# Nanobody variants against a calponin-homology domain protein

The target is a calponin-homology (CH) domain-containing protein from Percomorphaceae.

Target sequence: MAVHVTLNGTFLYNRYELLAWLNETLQTSFTKVEQACTGAAYCQLMDWLFPGSLDLSRVQFQCDTIMHSLHNFTLLQAAFRKAGVIRHIPIEPLMKRNSAVALTFLQWFKIFFDENNDGREYNALEARGGQSLVPLSPNARSLLPPPAGGAFLLPNQ

Starting nanobody, numbered sequentially rather than by an antibody scheme: EVQLVESGGGLVKPGGSLRLSCAASGFTVGKNIMAWFRQAPGKEREFVSAIDSEGDLIYVDSVKGRFTISRDNAKNSLYLQMNSLRAEDTAVYYCAADVDGPGTRYPRDYWGQGTLVTVSS

This is the structural model for those sequences.
């Protein structure tokens, strides 16, 4: 069994290994680490690790706004508190899709998941009601807000 | 009907203070994630601060220690106390909420009209 330990580095896994793990674990098809910056995948991993740490039905799986990402990361932060996880979540750079922060956080989460996974059965796709974790293209999901409600900025178009 | 109405913006000198208010109607402030965003001229709207239903606070690094978000559930209102204001804080400030509508399947983003804060000598 090979152990991927980097004596002089901060990373045990490259981005392709992390994506392959995430896709197999959550039954999804991410092609970029930044696609996990919606927060929904991390929320689902917490639902797997710690049943009852969050209400999965409140997660915005079809996330296409910054408020949706903020929503998911506040759910993740509350789940961390409930489960006793002491780790700062860098919410702002994650919401901005900062590549280095996204990669670092996913690596940390992979290690964290392996350390806490007790092997219970979990059908990730069924648990999220068949919803996709992969965000739609911003151009393909650039919809006007529903009628009524407060002021709303259109996507940068 | 959900509405968010901001007030408290104005002109202030660098180092000064302002308190922004956001009166909410059509939903309960204490049960929802609420946030302040701001948009400077020619820039994209950016995150400032949020408070969740558990009372946990989030701040962008540039405002930590200077701004304090709070809410008053009895008045159904959100606040942003802004101290030690700098010229770079000049922006229109927006109150936002992610509200679970009736039926709960598709929550919607609600935004106020904005209130202008100008920090200038």
């Amino acid at each position: 069994m090979a152990v991927h330990v980097t004596l002089n580095g901060t990373f045990l896994y490259n981005r392709y290994e992390l994506l392959a793990w995430l896709n197999e674990t959550l039954q999804t098809s991410f092609t970029k680490v930044e696609q996990a910056c919606t927060g929904a995948a991390y929320c689902q991993l917490m639902d797997w690790l710690f049943p009852g740490s969050l209400d999965l039905s409140r997660v915005q799986f079809q996330c296409d706004t910054i408020m949706h990402s903020l929503h998911n990361f506040t759910l993740l932060q509350a789940a961390f508190r409930k489960a006793g996880v002491i780790r700062h979540i860098p919410i702002e750079p994650l919401m901005k899709r900062n590549s280095a922060v996204a990669l670092t956080f996913l690596q940390w989460f992979k290690i964290f998941f392996d350390e806490n996974n007790d092997g219970r059965e979990y059908n990730a796709l069924e648990a999220r009601g068949g919803q996709s974790l992969v965000p739609l293209s911003p151009n393909a999901r650039s919809l006007l807000p529903p009628p009524a409600g407060g002021a709303f900025l259109l996507p940068n178009q | 009907e959900v509405q968010l109405v901001e007030s408290g913006g104005g002109l202030v000198k660098p180092g000064g203070s302002l308190r922004l208010s956001c009166a909410a109607s059509g939903f309960t402030v204490g049960k929802n994630i609420m946030a302040w965003f701001r948009q400077a001229p020619g820039k994209e709207r950016e995150f400032v601060s949020a408070i969740d239903s558990e009372g946990d606070l989030i701040y962008v690094d540039s405002v930590k220690g200077r701004f304090t978000i709070s809410r008053d559930n009895a008045k159904n209102s959100l606040y942003l106390q802004m101290n030690s204001l700098r010229a770079e804080d000049t922006a229109v400030y927006y109150c936002a909420a992610d509200v679970d509508g009736p039926g709960t399947r598709y929550p919607r983003d609600y935004w106020g009209q904005g209130t202008l804060v100008t920090v200038s000598s």

All structures and binding effects here are a prediction model's presumably sensible estimates, and none has been measured.

## Candidate 1: D56R and R108L

Together, D56R and R108L are expected to reduce affinity relative to the starting design, which serves as the reference. Binder D56, in CDR2, forms a salt bridge with target R81, while R108 in CDR3 has no stable partner. The model cannot place the variant reliably. Repulsion between the new arginine and target R81 is plausible, but neither substitution is tested alone. Both are dropped.

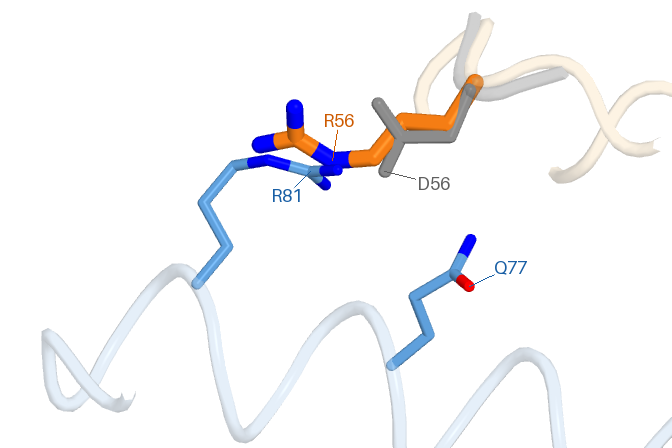
D56R near target Q77 and R81, overlaid on the reference pose, with the old side chain gray, the new one orange and target residues blue. Only one of the repeated predictions is pictured each time, with dashes for its possible hydrogen bonds; only those that persist from model to model count as bonds in the text.

## Candidate 2: Y106L

Y106L leaves predicted affinity essentially unchanged. The CDR3 tyrosine only grazes target Q62, and leucine finds no lasting contact. The binder shifts, reaching target P145, E92 and Q77 while its P107 leaves target Q60, with no net benefit. The reference keeps tyrosine.

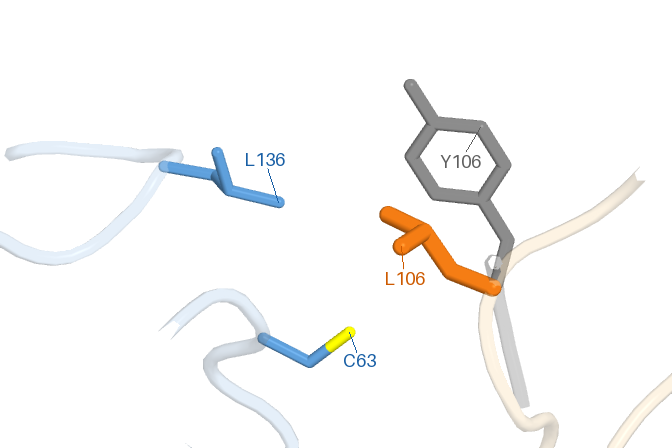
Y106L with target C63 and L136, the old binder overlaid on the new pose.

## Candidate 3: I33L

With I33L, the nanobody is predicted to bind more tightly. Isoleucine in CDR1 rests against target H71 and T74, whereas leucine meets M67, L70 and H71 on the same helix. Moving the branch point outward may fit this largely nonpolar patch better. The pose also adjusts: binder E54 pairs with target R58, and binder R45 and Y106 reach target P145 and L136, respectively. This candidate becomes the reference.

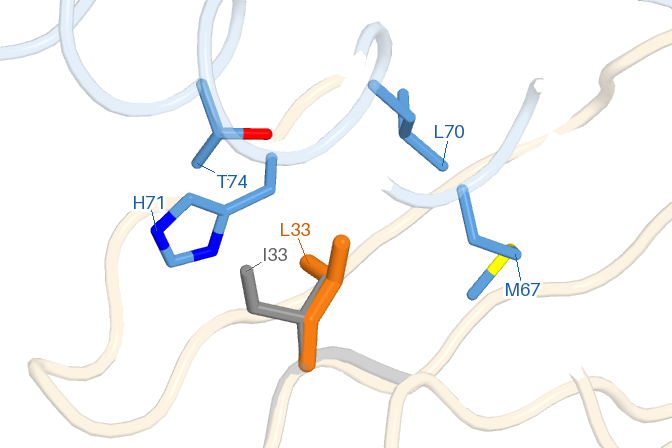
I33L with target M67, L70, H71 and T74, the old binder overlaid on the new pose.

## Candidate 4: D52T and Y106R

The combination of D52T and Y106R is expected to enhance affinity. In CDR2, threonine settles against target T74, which aspartate only brushes. In CDR3, position 106 trades target L136 for Q62. As the pose moves, binder F47 gains packing against target E92 and binder I58 loses target I91.

Threonine's methyl group may suit the helix surface, and arginine the polar loop, but their contributions cannot be separated. Both enter the reference.

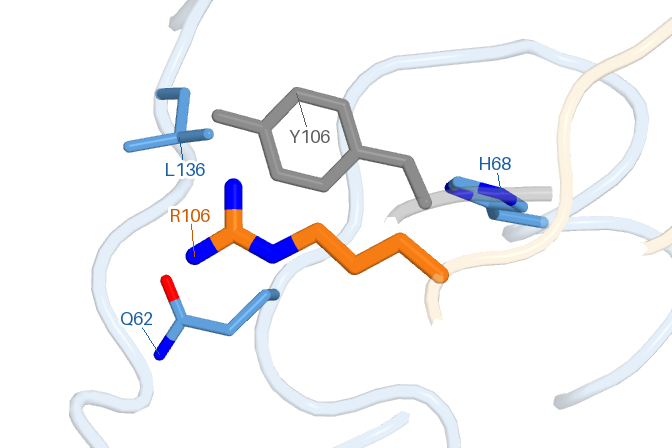
Y106R with target Q62, H68 and L136.

## Candidate 5: D98S

By the model, D98S makes binding neither more nor less likely. The CDR3 aspartate sits at the edge of contact with target M67, H68 and H71. Serine lies against M67, and binder E44 picks up target L144. Removing the charge with a small polar residue apparently achieves little, and the reference stands.

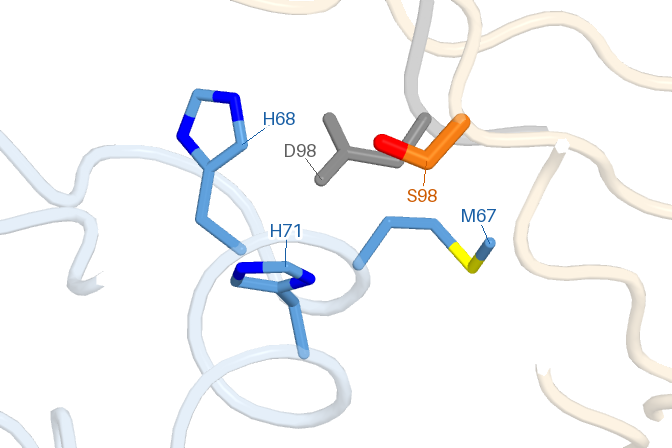
D98S with target M67, H68 and H71.

## Candidate 6: L33K and E54N

The variant carrying L33K and E54N is far less likely to bind, by the model. In the reference, binder L33 covers target M67, L70 and H71, and E54 in CDR2 pairs with target R58. No dependable pose emerges for the variant. Lysine probably pushes a charge into a nonpolar contact, while asparagine cannot keep the salt bridge. Either could contribute, and neither is kept.

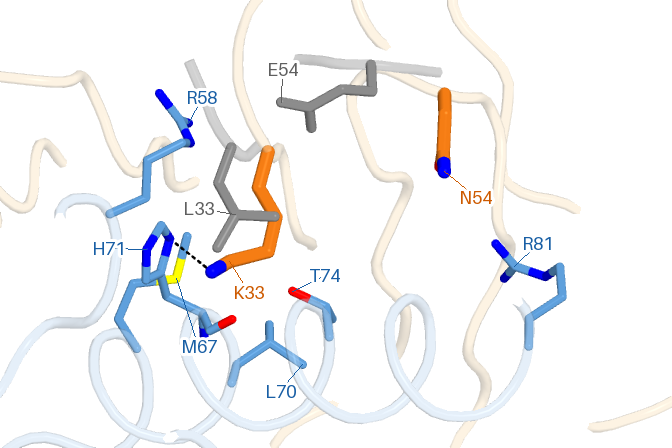
L33K and E54N with target R58, M67, L70, H71, T74 and R81.

## Candidate 7: A50K

A50K is expected to reduce affinity sharply. The small CDR2 alanine lies just within reach of target L70, and with lysine the binder's placement becomes uncertain. A long, charged chain probably has too little room against the helix. The reference retains alanine.

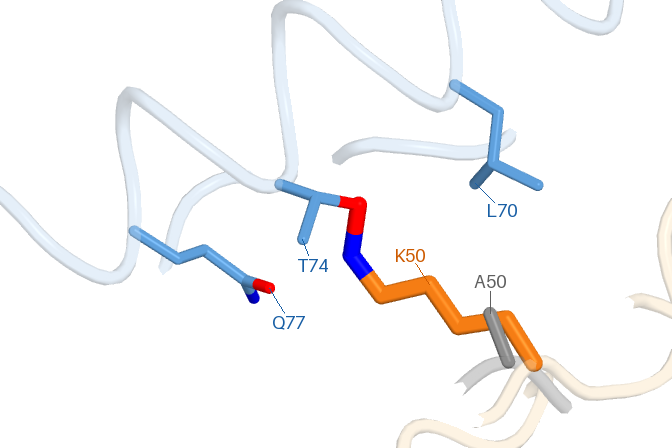
A50K with target L70, T74 and Q77.

## Candidate 8: D109M

Weaker binding is predicted for D109M. The CDR3 aspartate contacts target T65 and M67, and methionine keeps only M67. In the shifted pose, binder L33 exchanges target M67 and H71 for T74, and binder A35 also leaves M67. New contacts, including a hydrogen bond from binder D98 to target H71, apparently do not compensate. A short polar group may suit the spot beside target T65 better, and aspartate stays.

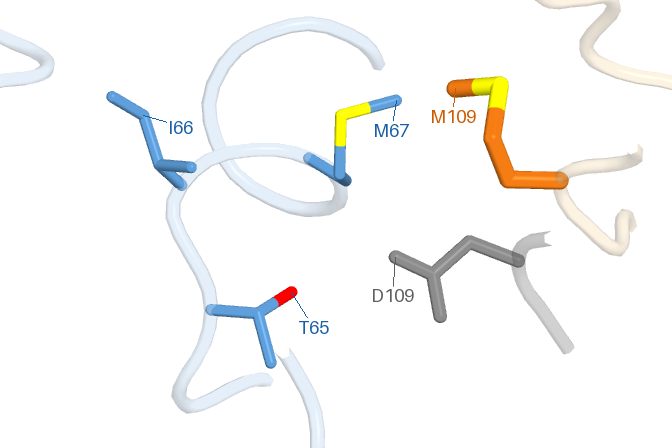
D109M with target T65, I66 and M67.

## Candidate 9: A50I and E54G

With A50I and E54G, the nanobody is predicted to bind much more weakly. Isoleucine presses on target L70 and T74, making more contact than alanine, but binder L33 loses target L70 and binder W111 loses target I66. Glycine gives up the salt bridge to target R58.

Binder F47 and I58 do reach target I91, yet bulk at position 50 may displace more useful packing. That would agree with A50K, although E54G could share the blame. The pair is discarded.

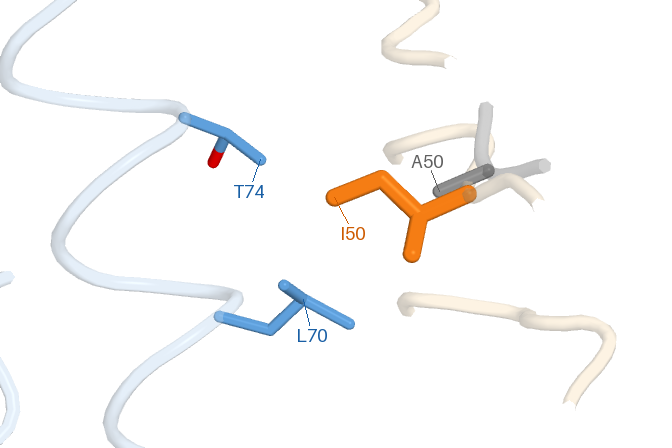
A50I with target L70 and T74.

## Candidate 10: D56W and R106L

Predicted affinity holds about level with D56W and R106L. Tryptophan lies against target R81 in place of the salt bridge, while leucine leaves target Q62 and only skims Q60. The pose shifts, so that binder D100 replaces E54 as the partner of target R58, binder D98 engages target H71, and binder I58 leaves target T74. These exchanges may roughly cancel. The reference is unchanged.

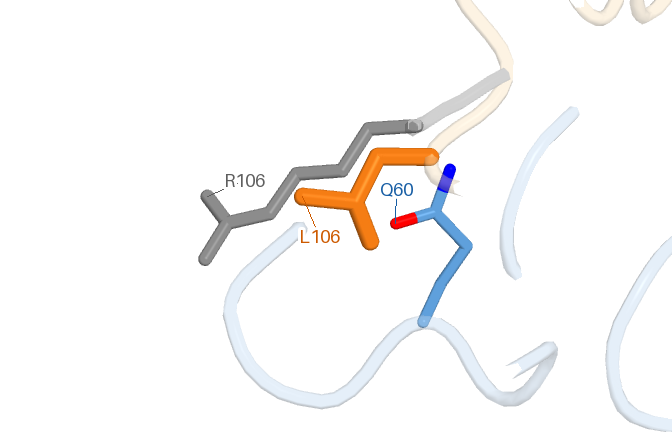
R106L with target Q60, the old binder overlaid on the new pose.

## Candidate 11: D98L

D98L is expected to enhance affinity greatly. Where aspartate hardly reaches target M67, H68 and H71, leucine packs against them all, with no contact changes elsewhere. Since serine makes little difference here, the gain probably comes from nonpolar bulk filling the space between the methionine and the histidine rings, beyond simply removing a charge. This candidate is the new reference.

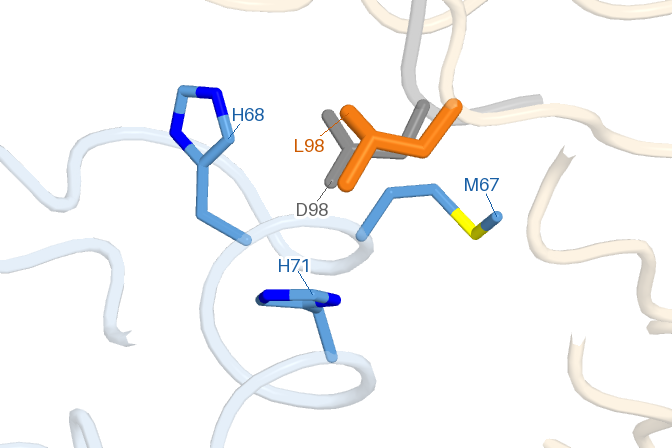
D98L with target M67, H68 and H71.

## Candidate 12: D56F

The D56F variant is predicted to bind about as tightly as the reference. Phenylalanine replaces the salt bridge to target R81 with packing against the same residue. Aromatic rings can interact favorably with arginine, which may explain why both phenylalanine and tryptophan are tolerated. The substitution is not carried forward.

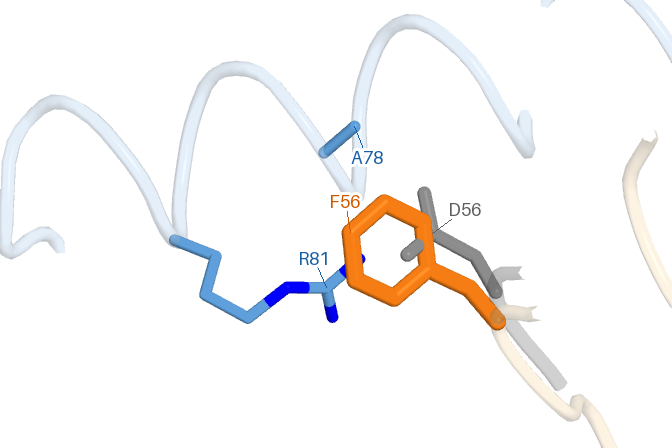
D56F with target A78 and R81.

## Candidate 13: D56R and D109K

Combining D56R with D109K makes binding far less likely, by the model. Position 56 loses target R81 and finds no regular partner. Lysine at 109 still touches target T65 but lacks aspartate's hydrogen bond to it and its packing against M67. The binder moves, and its L33, E54 and I58 lose target H71, R58 and T74, respectively. Both charge reversals plausibly hurt, in unknown proportion, and the reference stays as it is.

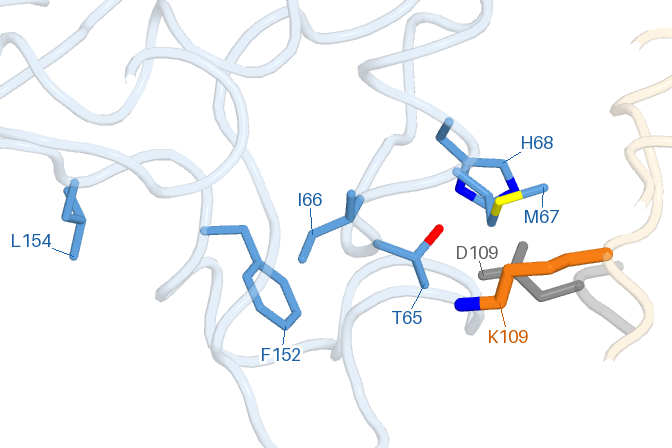
D109K with nearby target residues, including T65, I66, M67 and H68.

## Candidate 14: R105N

R105N has no appreciable effect on expected affinity. Neither arginine nor asparagine at this CDR3 position holds a contact with the target, which likely explains the indifference. Arginine remains.

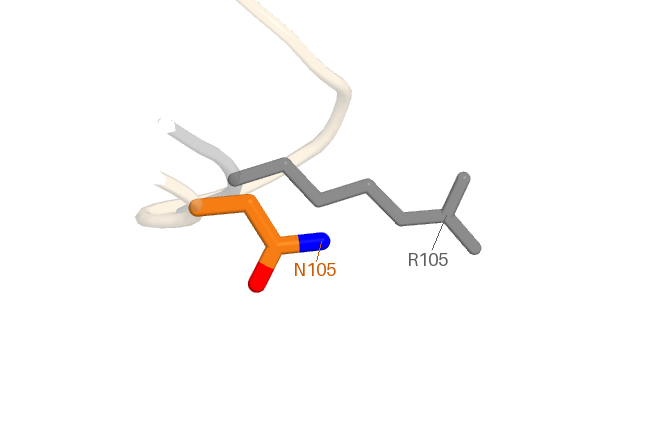
R105N, with no target residue close enough to draw.

## Candidate 15: R108K

Binding is about equally likely with R108K, by the model. The swap preserves the positive charge in CDR3, and neither side chain engages the target consistently. Binder R106 gains contact with target Q60 without evident benefit, so the reference is retained.

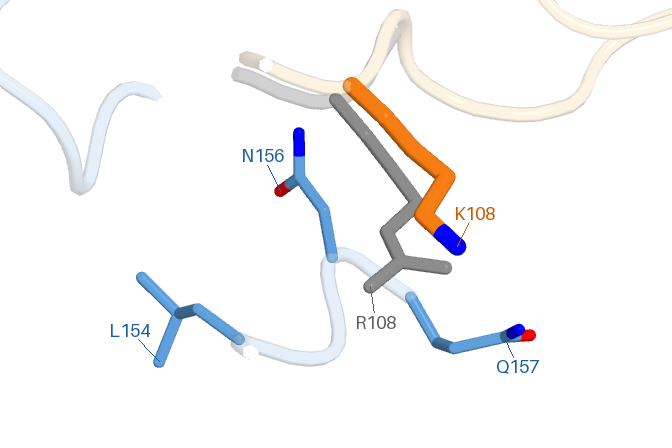
R108K with target L154, N156 and Q157.

## The top-ranked design

Candidate 11 ranks highest, carrying I33L, D52T, D98L and Y106R. It is predicted to bind much more tightly than the starting nanobody, and its interface is modelled with confidence.

Final sequence: EVQLVESGGGLVKPGGSLRLSCAASGFTVGKNLMAWFRQAPGKEREFVSAITSEGDLIYVDSVKGRFTISRDNAKNSLYLQMNSLRAEDTAVYYCAALVDGPGTRRPRDYWGQGTLVTVSS

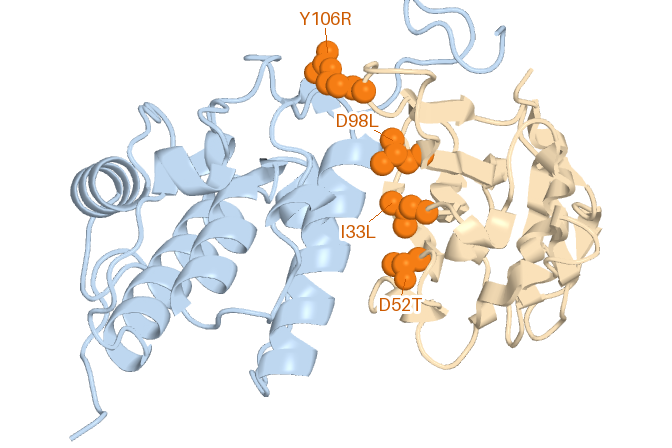
The final complex, with the target pale blue, the binder pale orange and side chains that differ from the start as orange spheres.

## What this target wants from a binder

The predictions favor well-fitted nonpolar cover over the target helix from I66 to T74, especially M67. Leucines at binder positions 33 and 98 have the clearest support, each from a single substitution. Binder A35, F37, F47, A96 and W111 extend that surface, although none is varied here, and binder T52 and I58 meet target T74.

Around this core, the favored design is polar. Binder D109 hydrogen-bonds to target T65, and binder E54, D56 and R106 pair with target R58, R81 and D64, respectively. A short acidic residue looks preferable at 109, while 56 also accepts an aromatic ring. T52 and R106 are supported only as a pair, and the value of E54 is never isolated. Binder positions 105 and 108 tolerate the polar replacements tried.

The predictions argue for keeping binder position 50 small and avoiding long side chains at 109. On the weaker evidence of paired substitutions, they also disfavor positive charge at 33, 56 and 109.